The binder covers a patch of archease from Saccharolobus solfataricus where a helix meets two stretches of loop. One loop presents a tyrosine and an aspartate, and the other a tyrosine, a histidine, a glutamine and a leucine. The helix adds charged and polar side chains and another tyrosine.

The target sequence is: MRQFEFFEHTADVGIKSYGRSLEEAFSNAALGVFEVITDTSKVRPVEYREIYLNGYDLENLLYKWIEELLYYYDSELMIFSKFDLMIDQDSITLEGKAWGERFNDKIHERRTVVKAMTYHQLSIEKTESGYVITFVVDI

The starting design, a 63-residue minibinder, is: NNLEERRRKVEEKAREVSPPVKRENLSPAKLRRFIDGYGRHLGEKYGVSADDAREILARVLNQ

A model of the two together, with the target as the first chain:
Amino acid sequence: MRQFEFFEHTADVGIKSYGRSLEEAFSNAALGVFEVITDTSKVRPVEYREIYLNGYDLENLLYKWIEELLYYYDSELMIFSKFDLMIDQDSITLEGKAWGERFNDKIHERRTVVKAMTYHQLSIEKTESGYVITFVVDI
Amino acid sequence: NNLEERRRKVEEKAREVSPPVKRENLSPAKLRRFIDGYGRHLGEKYGVSADDAREILARVLNQ
Repeated sequence: MRQFEFFEHTADVGIKSYGRSLEEAFSNAALGVFEVITDTSKVRPVEYREIYLNGYDLENLLYKWIEELLYYYDSELMIFSKFDLMIDQDSITLEGKAWGERFNDKIHERRTVVKAMTYHQLSIEKTESGYVITFVVDI
Repeated sequence: NNLEERRRKVEEKAREVSPPVKRENLSPAKLRRFIDGYGRHLGEKYGVSADDAREILARVLNQ
């Protein structure tokens, strides 16, 4: 009898974020990604990284936004819990600050690695009450 | 909408994003990754298969 075997399995997480503005929805999208990684209520917004991005359209701008933050996590162990953003929909640009701190095992919960942002099921919908963003990350 | 109209919408969007994509001067690997993911997204958005949308996007970006 075989003791065990491996099988192919997909590992991803779908995130839906909401905002009264596009900036709020983008901020909450980022917060959702970091909540997969750790408990963001324990992340102190004491240092920041400046973010400047140009997108090909709003969906690509969102893609680049999440990728940029994951880059800081991968390269510097930065985790973020607060975001101050300005988005210009005409020029498709984002600028602002992502606030947080370096991951510290004595303070922060180690949950799940987010490997990558994807375009899968990506949508940005304007509603009467604001915006709804849906997207998928690989874990 | 018939399939040809949906394909035309994919091509229109591909042509819209082509100038800024080319200006970024992506490496071959990054360009392939972009075509694979963004092409699939276009297919989902406009009701065209992922492979078809990727082919349209790649063709436009090669022009």

All the structures and binding effects described here are computed, not measured.

At the start, the binder's first helix gathers Val17, Pro20, Val21 and Glu24 around target Tyr56, while its Lys13 forms a salt bridge with target Asp57. From the second helix, Phe34 also meets target Tyr56, Tyr38 hydrogen-bonds to target Asp57, and Arg40, His41 and Glu44 face the target loop that carries Tyr119 and His120.

The first variant, Glu24Asp/His41Met, is predicted to improve binding greatly over the starting design. The shorter Asp24 keeps the hydrogen bond to target Tyr56 and the salt bridge with target Lys64. The contacts change more at binder position 41: histidine rests only against target Tyr119, whereas methionine also reaches Glu59 and Leu122. A flexible, nonpolar side chain plausibly fits better between the ring and the leucine, although the effects of the two edits cannot be separated here. Both are carried forward in the best design so far.

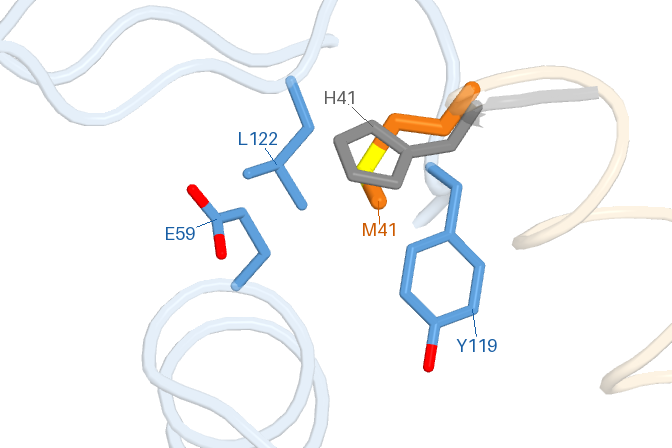
His41Met beside target Glu59, Tyr119 and Leu122, with the old side chain in gray, the new one in orange and the target's residues in blue. These views use one predicted model apiece and draw its polar contacts as dashes; the text goes by what most predictions agree on, which may be fewer bonds.

With Gly37Glu, in the second helix, predicted affinity decreases sharply. The glycine only grazes target Tyr119, while the glutamate lies against that ring and hydrogen-bonds to target Tyr63. These look like gains, but binder Phe34 loses its own contact with Tyr119. One reading is that glycine lets the helix sit close to the target, where a charged side chain is costly to fit and to strip of water. The edit is dropped.

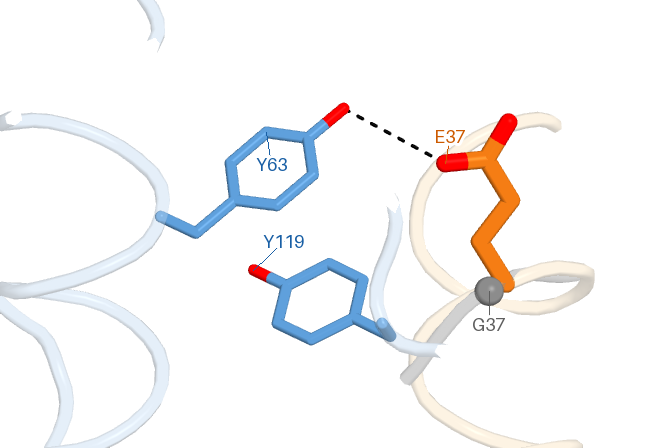
Gly37Glu with target Tyr63 and Tyr119.

Val17Ile/Gly37Glu/Arg40Glu probably ranks lower than the best design so far. In the first helix, Ile17 touches target Tyr56 and Asp57 just as valine does. Binder Glu37 again presses on target Tyr119, and Glu40 keeps a hydrogen bond to target His120 but gives up the arginine's packing there. Glu37 is the natural suspect, given its effect alone, so the variant says little about the other two edits. None is kept.

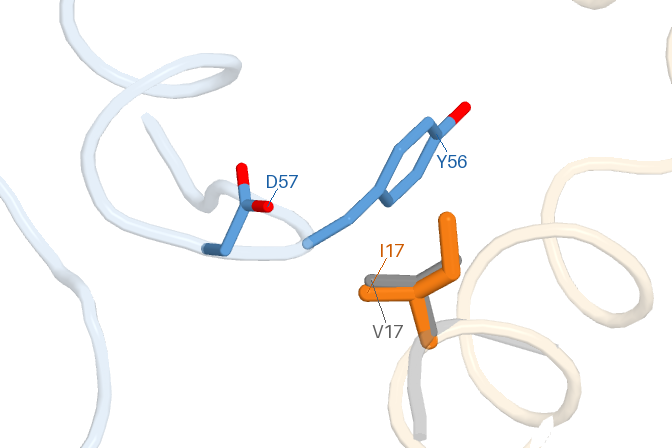
Val17Ile next to target Tyr56 and Asp57.

Pro20Trp/Val21Thr/Leu26Tyr is predicted to impair binding severely. Binder Trp20 and Thr21 still lie against target Tyr56, and Tyr26, in the loop between the binder's helices, turns a glancing contact with it into a hydrogen bond. Across the interface, however, binder Arg40 lets go of target His120, and binder Met41 loses target Leu122. Remodelling the cluster around Tyr56 may shift the binder enough to loosen its second helix. The best design so far stands.

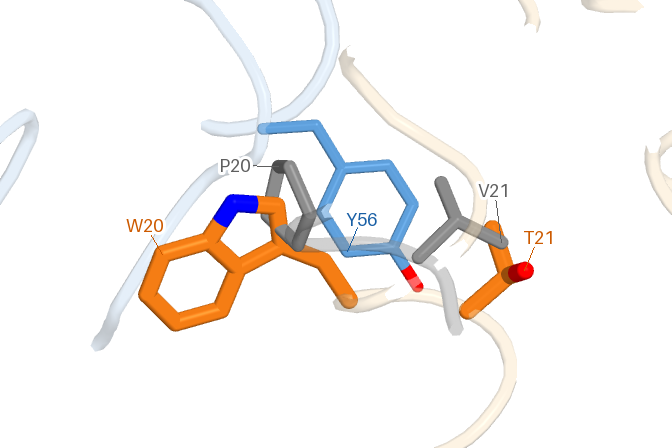
Pro20Trp and Val21Thr around target Tyr56.

Arg40Ser, on its own, increases predicted affinity. The arginine packs against target His120 and hydrogen-bonds to it, while the serine makes no lasting contact with the target, so the contacts do not explain the gain. Perhaps holding a long, positively charged side chain here costs more than its interactions return. Ser40 joins the best design so far.

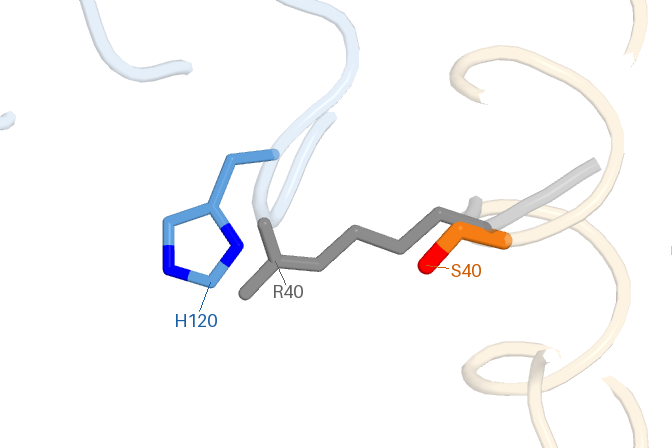
Arg40Ser beside target His120.

Made on this Ser40 background, Gly37Glu ranks far lower. The glutamate once more leans on target Tyr119, which glycine hardly reaches. Binder Lys13 and Lys45 gain salt bridges with target Glu59, but these evidently do not compensate. Gly37 stays.

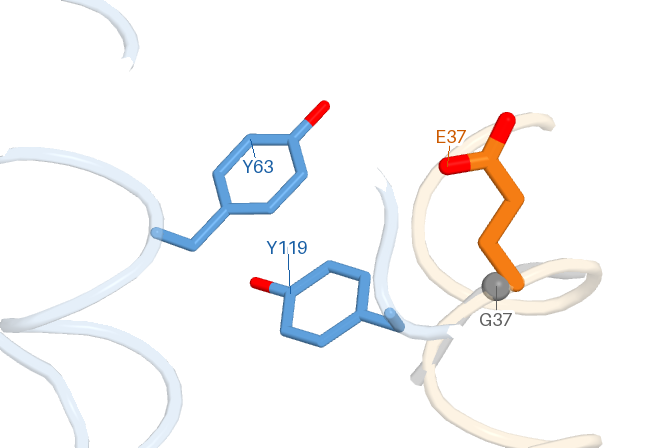
Gly37Glu in the Ser40 design, with target Tyr63 and Tyr119.

For Pro20His/Gly37Glu, the result is a large decrease in predicted affinity. Binder His20 takes over the proline's contact with target Tyr56. Glu37 now spreads across target Thr118, Tyr119 and His120 and hydrogen-bonds to the backbone of Tyr119. Meanwhile binder Met41 comes away from target Tyr119 and Leu122, and binder Val17 from target Asp57. The new contacts seem to come at the expense of more useful packing, and neither edit is retained.

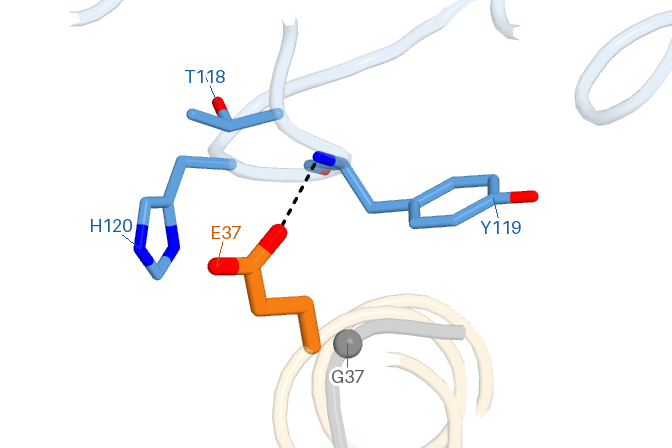
Gly37Glu against target Thr118, Tyr119 and His120.

Phe34Leu/Gly37Trp/Tyr38Asn ranks far below the best design so far and is set aside. The binder cannot be placed on the target reliably, so there are no new contacts to interpret. The edits remove the Phe34 ring, which meets target Tyr56, and the Tyr38 ring, which lies against target Asp57 and Tyr119 and hydrogen-bonds to the aspartate. They also put the largest side chain where there was none. Any of these changes could disrupt the second helix's binding face.

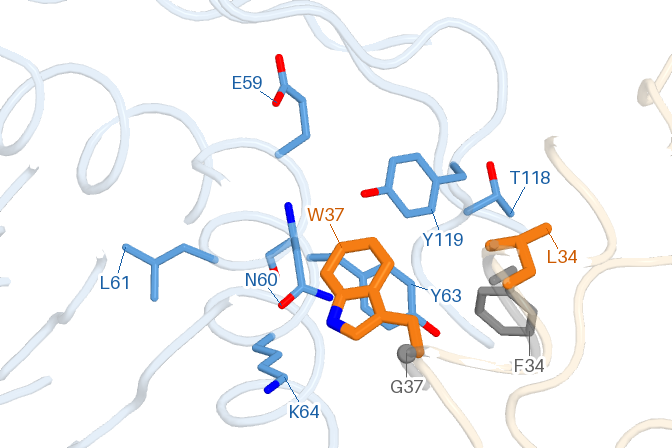
Gly37Trp and Phe34Leu, with the old binder laid onto the new pose, near target residues including Glu59, Tyr63 and Tyr119.

Val17Thr/Pro20Phe/Met41His is predicted to impair binding substantially. Binder Thr17 keeps target Tyr56 but loses Asp57, and Phe20 sits against Tyr56 as proline does. The restored His41 contacts target Glu59 and Tyr119 but falls short of Leu122, and binder Glu44 loses its hydrogen bond to the backbone of target Gln121. This fits the idea that methionine's reach matters, though the other edits may share the blame. All three are discarded.

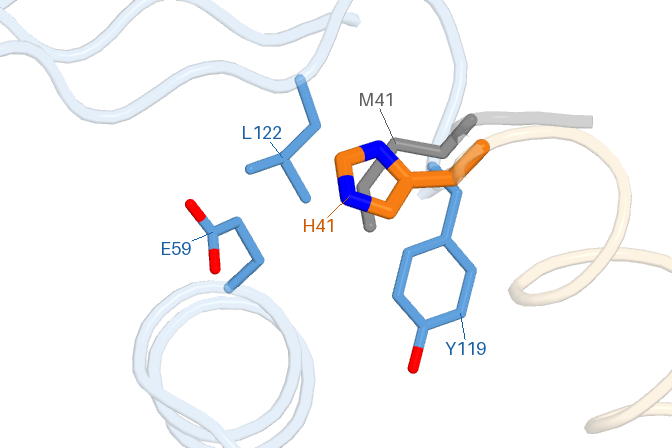
Met41His among target Glu59, Tyr119 and Leu122.

Arg33Lys/Ser40Glu/Gln63Glu ranks slightly higher. None of the three replaced binder residues holds a steady contact with the target. Afterward, Lys33 brushes target Tyr63 and Glu67, Glu40 just reaches target His120, and Glu63, at the binder's tail, still has no steady partner. Such faint contacts do not account for the change, though a more negative overall charge might contribute. The three edits go forward together.

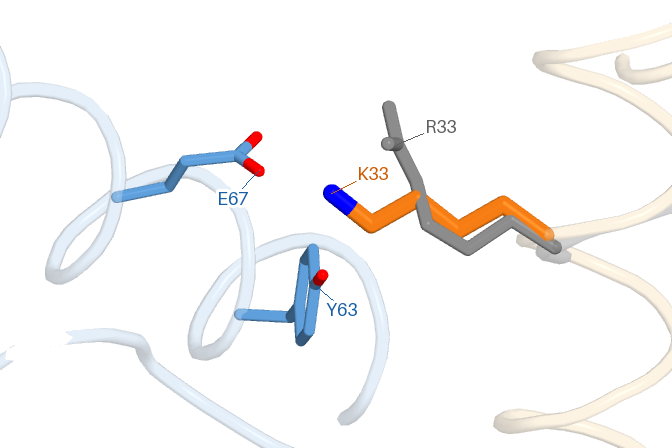
Arg33Lys near target Tyr63 and Glu67.

When Gly37Glu/Met41Lys is applied to that design, predicted affinity decreases steeply. Binder Glu37 again lies along target Thr118, Tyr119 and His120, and binder Glu44 loses its hydrogen bonds to the same loop. Lys41 is long enough to reach target Glu59 and Leu122, but it misses Tyr119 and brings a charge to a spot that appears to suit a nonpolar group. Since Gly37Glu does badly alone, the lysine's own cost is unclear. Neither edit is adopted.

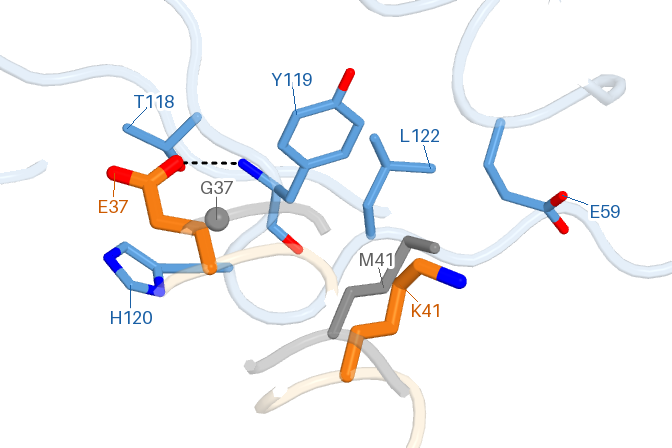
Met41Lys and Gly37Glu with target Glu59, Thr118, Tyr119, His120 and Leu122.

Val21Ile/Phe34Tyr/Glu44His ranks much lower, leaving the best design so far unchanged. Binder Ile21 still meets target Tyr56, and Tyr34 still spans target Tyr56 and Tyr119. Nearby, though, binder Val17 loses Tyr56 and binder Asp24 loses its salt bridge with target Lys64, which suggests that even a little extra bulk disturbs this cluster. His44 only skims target His120, forfeiting the glutamate's hydrogen bonds to that residue and to the Gln121 backbone.

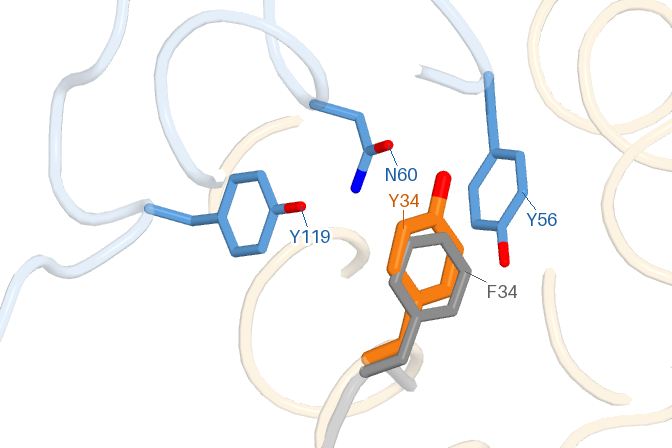
Phe34Tyr with target Tyr56, Asn60 and Tyr119.

Asn2Ser/Val17Ile/Glu44Gln is predicted to improve binding slightly. Binder position 2 makes no lasting contact either way, and Ile17 covers target Tyr56 and Asp57 with a little more nonpolar surface than valine. Gln44, a neutral match for glutamate's shape, keeps the hydrogen bond to the backbone of target Gln121 and also packs against that residue. Its bond to target His120 is lost, but binder Glu40 now supplies one. No single edit can be credited, and all three are kept.

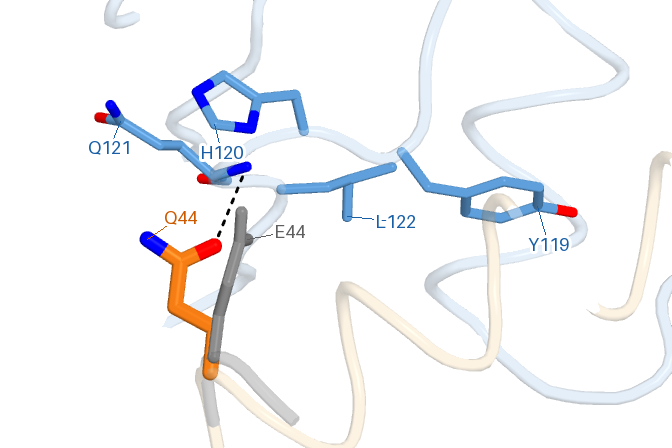
Glu44Gln beside target Tyr119, His120, Gln121 and Leu122.

Val21Leu/Lys33Val/Phe34Met brings a large decrease in predicted affinity. Binder Leu21 still touches target Tyr56, and Val33 stays as marginal to target Tyr63 as the lysine. Met34 keeps target Tyr56 but no longer reaches Tyr119, and binder Gln44 trades its packing against target Gln121 for a hydrogen bond to His120. Losing the ring that links the two target tyrosines is a likely cause, though the change of shape at binder position 21 may matter too. These edits are not kept.

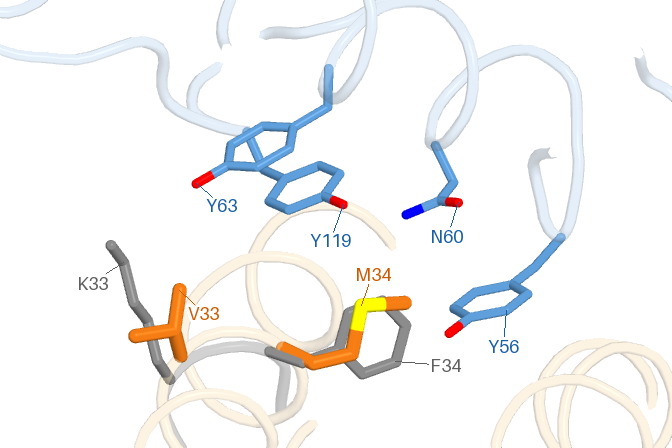
Phe34Met and Lys33Val with target Tyr56, Asn60, Tyr63 and Tyr119.

The best design overall differs from the start by Asn2Ser/Val17Ile/Glu24Asp/Arg33Lys/Arg40Glu/His41Met/Glu44Gln/Gln63Glu. It ranks far higher than the starting design, and its interface is predicted with confidence.

Its sequence is: NSLEERRRKVEEKAREISPPVKRDNLSPAKLRKFIDGYGEMLGQKYGVSADDAREILARVLNE

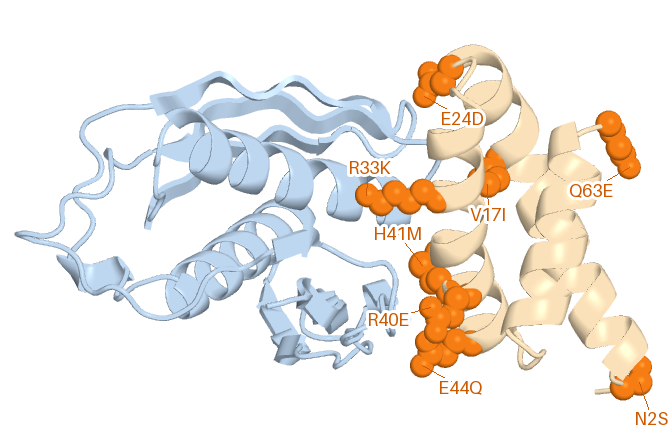
The whole final complex, with the target in pale blue, the binder in pale orange and the side chains that differ from the start as orange spheres.

Around target Tyr56, the predictions favor a compact, mostly nonpolar cradle from the binder: isoleucine or valine at 17, proline at 20 and valine at 21, with Asp24 supplying a hydrogen bond. Binder Lys13 and Tyr38 give target Asp57 its polar partners, and binder Phe34 links target Tyr56 to Tyr119. Every variant that alters binder positions 20, 21, 34 or 38 ranks far lower, although each carries several edits.

At the target's other loop, the predictions favor glycine at binder position 37 and a long, nonpolar methionine at 41 that reaches both target Tyr119 and Leu122. Binder position 44 suits glutamine or glutamate, which can hydrogen-bond to the backbone of target Gln121, and designs with serine or glutamate at 40 rank best. The clearest things to avoid are arginine at 40 and, above all, glutamate at 37: each makes more contact with the target than a smaller residue does, yet is predicted to bind less well.